Designing a small binder for the strands of a DUF1883 protein

A site made mostly of beta strands poses a double chemical problem. Its exposed backbone needs hydrogen-bond partners in the right alignment, while its mix of oily and polar side chains needs a cover that fits without leaving polar groups stranded. That was the task set by the DUF1883 domain-containing protein from Marispirochaeta. All structures and binding outcomes here were predicted by computer, and none was measured.

The target sequence, possibly one domain of the full protein: MNFLHYTIRSGPDTIIRVNIDRRANIRLMDELNYHKYKMKKRYSFVGGLYDPPRAELRPLRQGEWHIVVDLEGLDGDVHAFVDLLRM

The starting design, a 92-residue minibinder: DLQPVEGTFNSPKQLISNLKFIVKKLKEYGVNVKLTITVRRKDDPDGEPVDSKVFTFKPSELDEAPELIEDFLKEVGVDDDKYDIVLKHEPA

Backbone model:
Amino acid sequence: MNFLHYTIRSGPDTIIRVNIDRRANIRLMDELNYHKYKMKKRYSFVGGLYDPPRAELRPLRQGEWHIVVDLEGLDGDVHAFVDLLRM
Amino acid sequence: DLQPVEGTFNSPKQLISNLKFIVKKLKEYGVNVKLTITVRRKDDPDGEPVDSKVFTFKPSELDEAPELIEDFLKEVGVDDDKYDIVLKHEPA
Repeated sequence: MNFLHYTIRSGPDTIIRVNIDRRANIRLMDELNYHKYKMKKRYSFVGGLYDPPRAELRPLRQGEWHIVVDLEGLDGDVHAFVDLLRM
Repeated sequence: DLQPVEGTFNSPKQLISNLKFIVKKLKEYGVNVKLTITVRRKDDPDGEPVDSKVFTFKPSELDEAPELIEDFLKEVGVDDDKYDIVLKHEPA
């Protein structure tokens, strides 16, 4: 699977900001669902299709979170940078 | 405040293509940044990394990061998609 992958530790008191330079799918997953995603199994996520310049996602709970950014087979590249905003 | 974030890139090429964008965003923070680059074999994900290097940059030095990181990857000898490249950024 060709995708960009980021790992952070945060919770509901932060916003995960995913900066992108083109329309992309952005999915926020916990550890279990990230492993399912990599194994091409059924998984749960928060997010979907976003336009530039960024998406803002909020973790459901405190923990380790995985962010996956991809184009679902569309041509070209997406560039991304993940940072955190505290509320 | 810049917080630690770790990204995994599927190849040296994928990381290098992202570096200019990453640097542009990191410069906006105006703080010293530590970048840790770790090279791992895809076929041995639980094994020891092939190599790892820590870079520290002042905001004015971040524009040098893409070339320095590319030079490191070439020195290690990783130029195909058999490797995952982990980039961690954090405040220095």

In the starting model, the binder's first strand paired with the target's His5 and Thr7. Its first helix lay across the target's His79 to Asp83, with several side chains gathered around Phe81. Each candidate made one mutation to the best design so far.

The bottom line on Glu6Ala was no real change in predicted binding. This position in the binder's first strand hydrogen-bonded to the target's Thr7 backbone to backbone, which alanine did too. The acidic side chain seemed dispensable, and the starting design stayed.

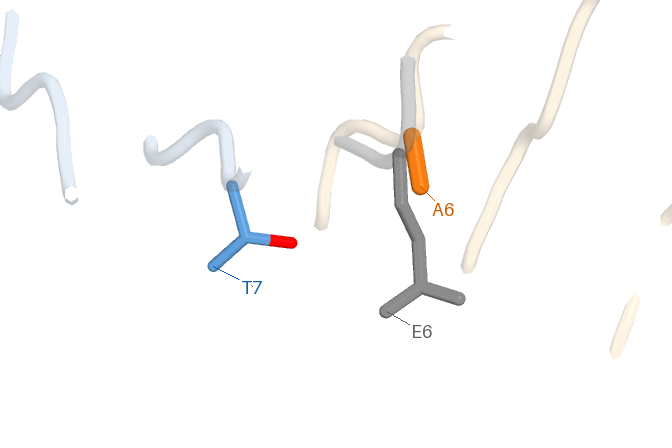
Glu6Ala beside the target's Thr7, with the old side chain in gray, the new one in orange and target residues in blue. Throughout, dashed lines are the polar contacts of just the one model drawn; the discussion ignores those that don't recur across predictions.

Relative to the starting design, Glu6Lys was predicted to bind better. The backbone bond to the target's Thr7 remained, and lysine made no new contact itself. Elsewhere, the binder's Phe9 and Asn18 engaged the target's Tyr6, and its Ser17 switched from backbone to side chain in bonding to the target's His79. Since alanine had not helped, removing the negative charge seems an insufficient explanation, and the effect may have been indirect. Lys6 was carried forward.

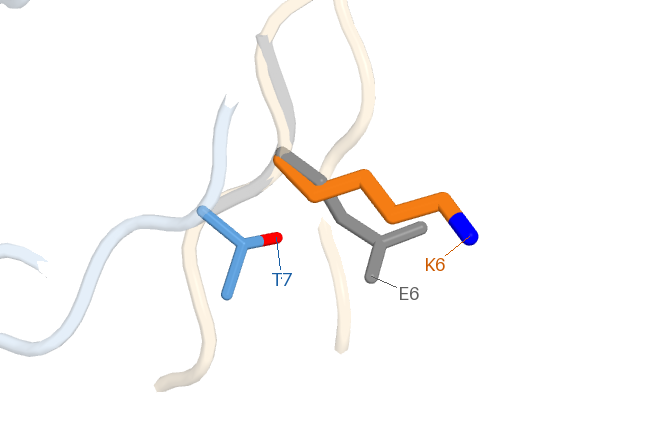
Glu6Lys beside the target's Thr7.

Once Leu26Tyr was made, the modelled interaction was weakened. Both side chains rested on the target's Phe81 from the binder's helix, and a salt bridge even appeared between the binder's Asp1 and the target's Arg86. The contacts don't explain the setback, though a bulky ring may fit this spot less well. Leu26 stayed.

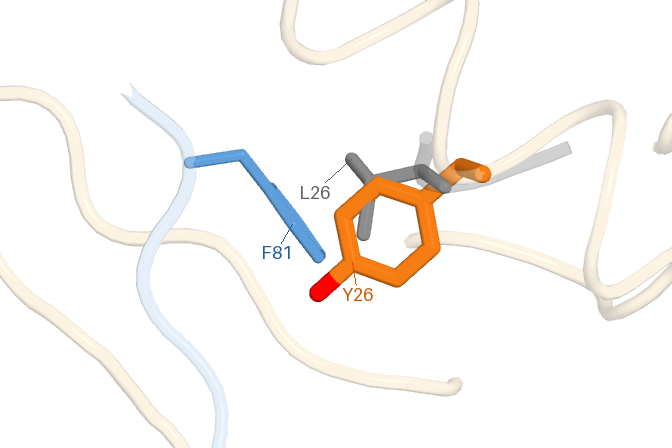
Leu26Tyr with the target's Phe81.

For Val5Leu, the verdict was much poorer predicted binding. Valine, in the binder's first strand, nestled against the target's Ile8 and Val82. Leucine kept both and reached Leu84, but farther along, the binder's Phe9 and Asn18 lost their packing on the target's Tyr6 and Leu4, respectively. Valine's compact, beta-branched shape suits strands, and the longer side chain may have disturbed the fit. It was dropped.

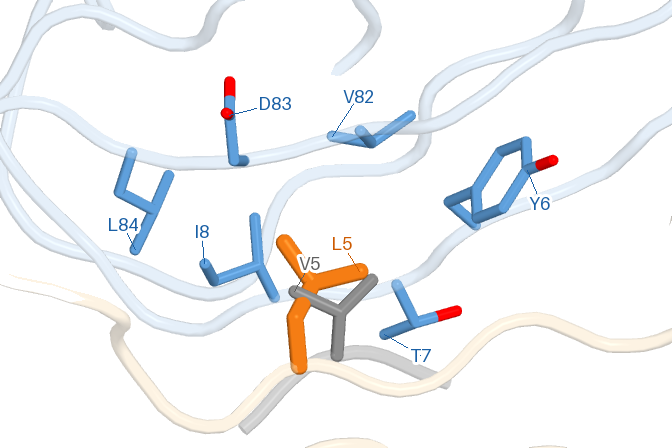
Val5Leu among the target's Tyr6, Thr7, Ile8, Val82, Asp83 and Leu84.

Compared with the best design so far, Ser17Gln was expected to bind about the same. Serine, on the helix, hydrogen-bonded to the target's His79, whereas glutamine only grazed that residue and Asp77. The bond apparently mattered little, but there was no gain to keep.

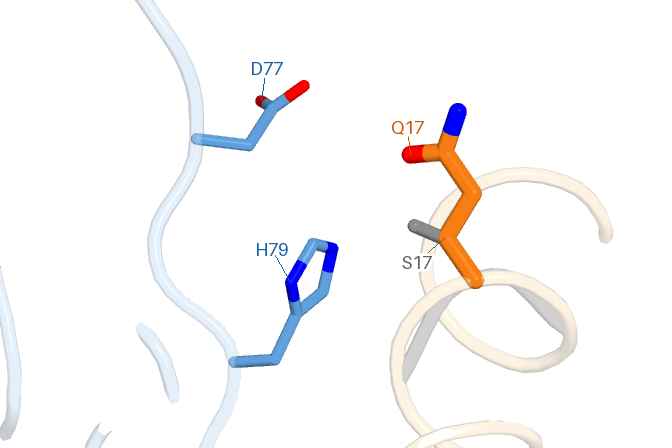
Ser17Gln near the target's Asp77 and His79.

With Ile22Met in place, the predicted interaction was preserved. Flexible methionine took over isoleucine's packing between the helix and the target's Phe81, apparently an even trade of nonpolar side chains. Ile22 stayed.

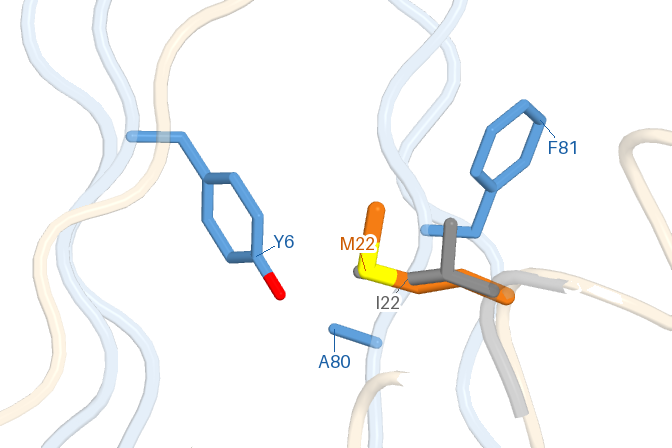
Ile22Met with the target's Tyr6, Ala80 and Phe81.

Leu26Pro came down to far poorer predicted binding. Proline lost leucine's hold on the target's Phe81, and the binder's nearby Tyr29 stopped packing against the target's Asp83. Proline cannot donate the backbone hydrogen bond a helix needs, so distortion probably compounded the lost contact. It was rejected.

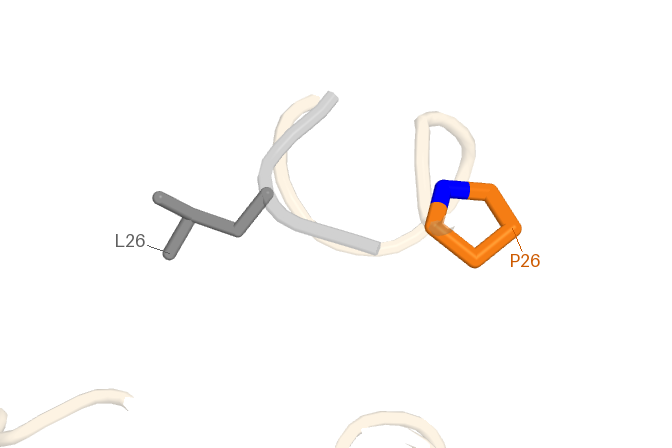
Leu26Pro, with the old binder laid onto the new pose and no target residue close enough to draw.

Against the best design so far, Asn18Trp was predicted to bind much worse. From the helix, asparagine hydrogen-bonded to the target's Tyr6 and Ala80 backbone while touching Leu4 and His79. Tryptophan kept the bonds but traded that packing for contact with Tyr6, and the binder's Phe21 lost the target's Asn19 and Ile20. The large ring probably crowded a space suited to a small polar group, and Asn18 stayed.

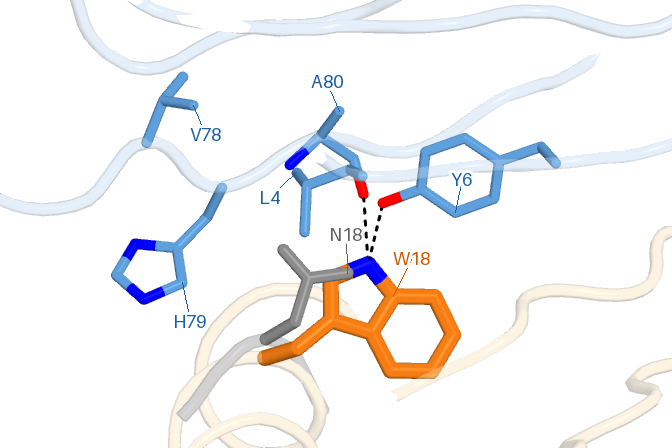
Asn18Trp among the target's Leu4, Tyr6, Val78, His79 and Ala80.

After Phe9Ser, the computed interaction was weaker. The phenylalanine ring in the binder's first strand had covered the target's Leu4 and Tyr6, and serine made no lasting contact. Uncovering that hydrophobic patch was the likely cost, so Phe9 stayed.

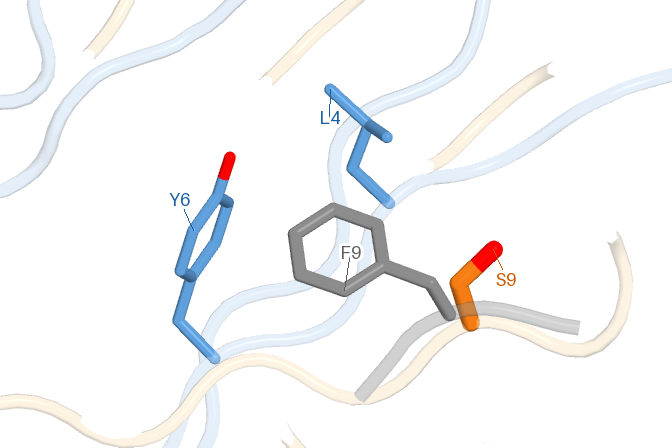
Phe9Ser with the target's Leu4 and Tyr6.

The upshot of Ile22Leu was poorer predicted binding. Leucine still met the target's Phe81, but the binder's Phe9 slipped off the target's Tyr6, and its Asn18 off the target's Leu4. With methionine tolerated here, leucine's particular branching seems a likelier cause than its size or oiliness. It was not kept.

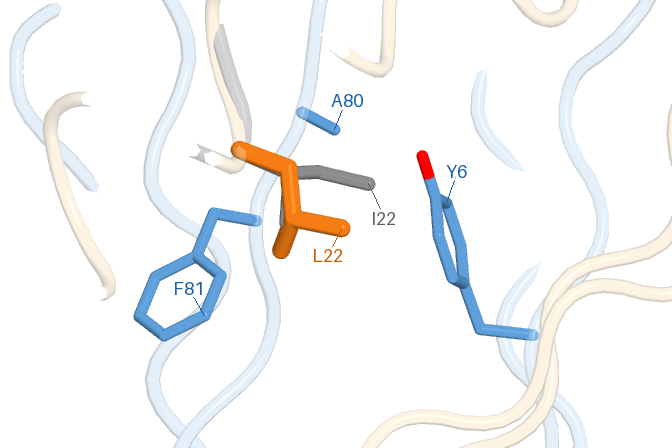
Ile22Leu with the target's Tyr6, Ala80 and Phe81.

Relative to the best design so far, Gln14Ser was expected to bind worse. Glutamine reached from the helix to hydrogen-bond with the backbone of the target's Phe3 and lie against Leu4. Serine, polar but presumably too short, merely brushed Leu4 and was discarded.

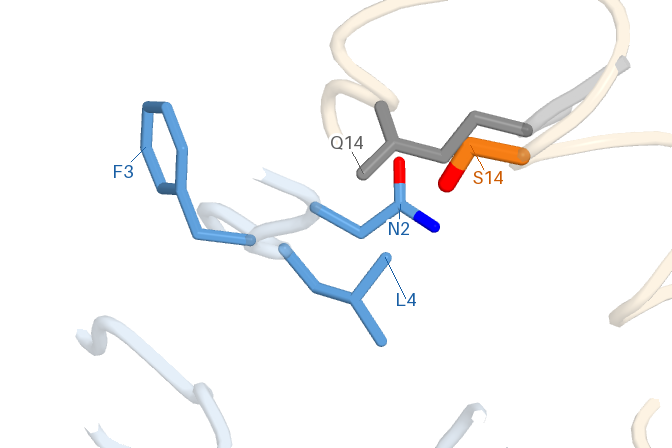
Gln14Ser near the target's Asn2, Phe3 and Leu4.

Once Gln14Met was made, the predicted interaction was undermined. Methionine had the reach to contact the target's Asn2, Phe3 and Leu4, but did not make glutamine's hydrogen bond. Packing alone apparently could not replace it, and Gln14 stayed.

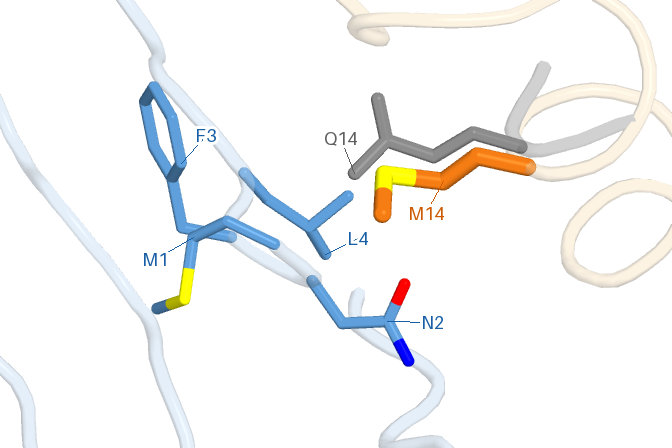
Gln14Met with the target's Met1, Asn2, Phe3 and Leu4.

The bottom line on Asp1Glu was essentially unaffected binding in the model. At the binder's tip, either acid only skimmed the target's Leu84. A slightly longer side chain with the same charge seemed to matter little, and Asp1 stayed.

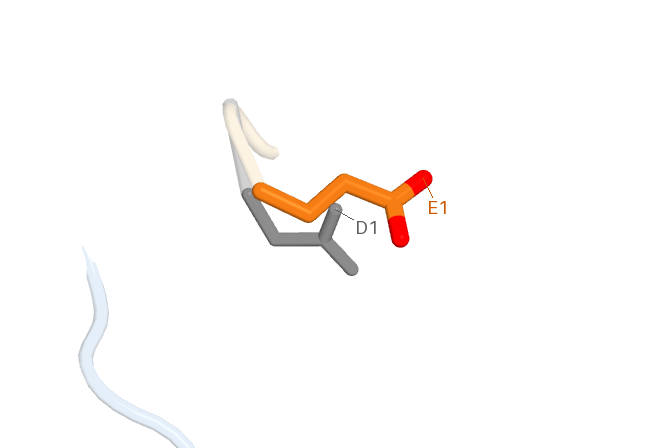
Asp1Glu, with no target residue close enough to draw.

Next to the best design so far, Phe21Met was predicted to bind about equally well. Phenylalanine spread from the helix over the target's Asn19 to Asp21 and His79 to Phe81, and methionine touched the same stretches. An aromatic ring seemed unnecessary, but without a gain Phe21 stayed.

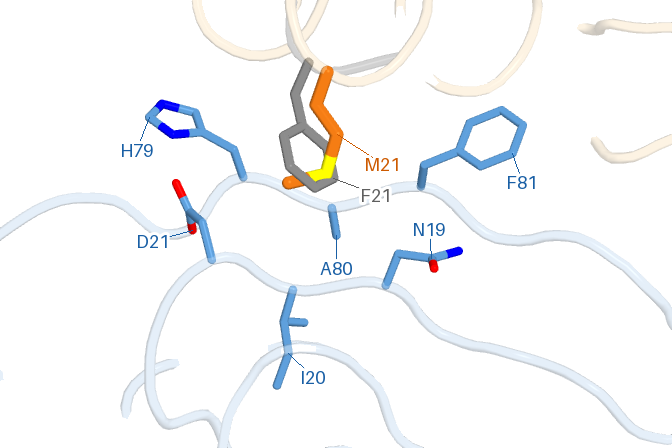
Phe21Met against the target's Asn19, Ile20, Asp21, His79, Ala80 and Phe81.

With Ile22His, the modelled interaction held about level. Histidine kept the packing on the target's Phe81, leaned on Tyr6, and hydrogen-bonded to Tyr6 and the Ala80 backbone. Those bonds may only have repaid the cost of taking a polar ring out of water. Ile22 remained.

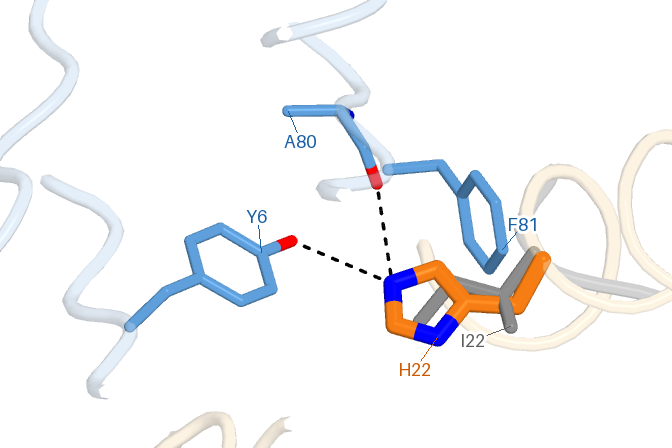
Ile22His with the target's Tyr6, Ala80 and Phe81.

For Gln14Gly, the result was poorer predicted binding. Glycine gave up both the bond to the target's Phe3 and the packing on Leu4, and it tends to loosen helices. Like serine and methionine, it lacked glutamine's hydrogen bond, which suggests a shared cause. It too was dropped.

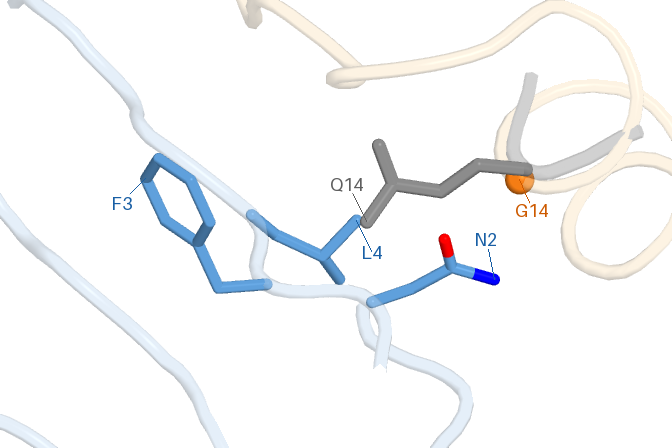
Gln14Gly near the target's Asn2, Phe3 and Leu4.

Compared with the best design so far, His89Tyr was expected to bind better. Histidine, in the binder's fourth strand, rested on the target's Phe81. Tyrosine kept that contact and added a hydrogen bond to the backbone of the target's Val82, plausibly because its hydroxyl reaches farther. The binder's Phe9 lost touch with the target's Tyr6, so that contact was apparently expendable. Tyr89 was carried forward alongside Lys6.

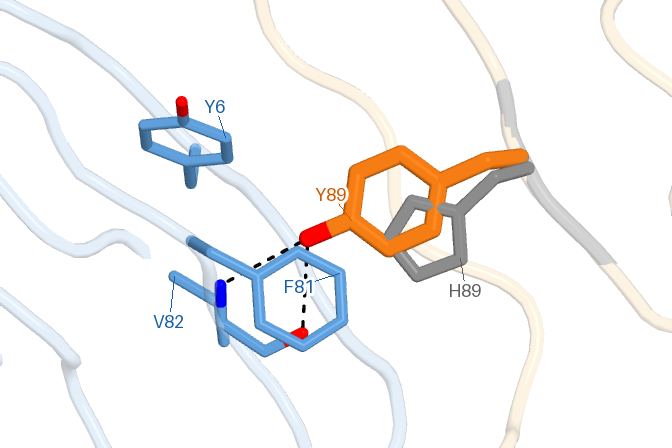
His89Tyr with the target's Tyr6, Phe81 and Val82.

Once Phe21Leu was made, the predicted interaction was much as before. Leucine kept the target's His79 to Phe81 but let go of Asn19 to Asp21, while the binder's Lys25 picked up the target's Asn19. Taken with methionine, this suggests that nonpolar cover near Phe81 was the main job here. Phe21 stayed.

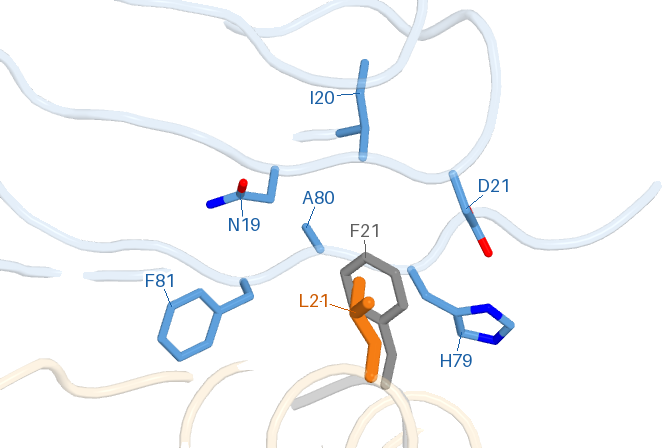
Phe21Leu with the target's Asn19, Ile20, Asp21, His79, Ala80 and Phe81.

The best design overall was Glu6Lys/His89Tyr, which had a confidently modelled interface and was predicted to bind better than the start.

Its sequence: DLQPVKGTFNSPKQLISNLKFIVKKLKEYGVNVKLTITVRRKDDPDGEPVDSKVFTFKPSELDEAPELIEDFLKEVGVDDDKYDIVLKYEPA

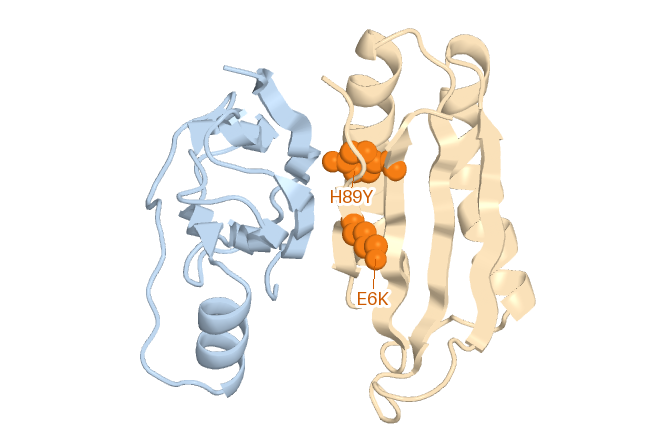
The final complex, with the target in pale blue, the binder in pale orange and the side chains changed from the start as orange spheres.

For this target, the predictions favor a binder that pairs a strand with the target's His5 and Thr7 through backbone hydrogen bonds and surrounds its Phe81 with well-fitted side chains. On the binder's strand, that means compact valine at 5, lysine at 6 and a hydrophobic ring at 9 to cover the target's Leu4. Polar groups are favored where they reach the target's backbone: the binder's Gln14 to Phe3, Asn18 to Ala80 and Tyr89 to Val82. Around the target's Phe81, binder position 26 prefers leucine, 21 accepts phenylalanine, methionine or leucine, and 22 accepts isoleucine, methionine or histidine. Binder positions 1 and 17 tolerated the changes tried.

The predictions argue most strongly against extra bulk at binder positions 5 and 18 and proline at 26. They also disfavor tyrosine at 26, leucine at 22, serine at 9 and giving up the hydrogen bond at 14. Touching more of the target was not enough to improve predicted binding, and shape and well-placed polar groups seemed to count for more.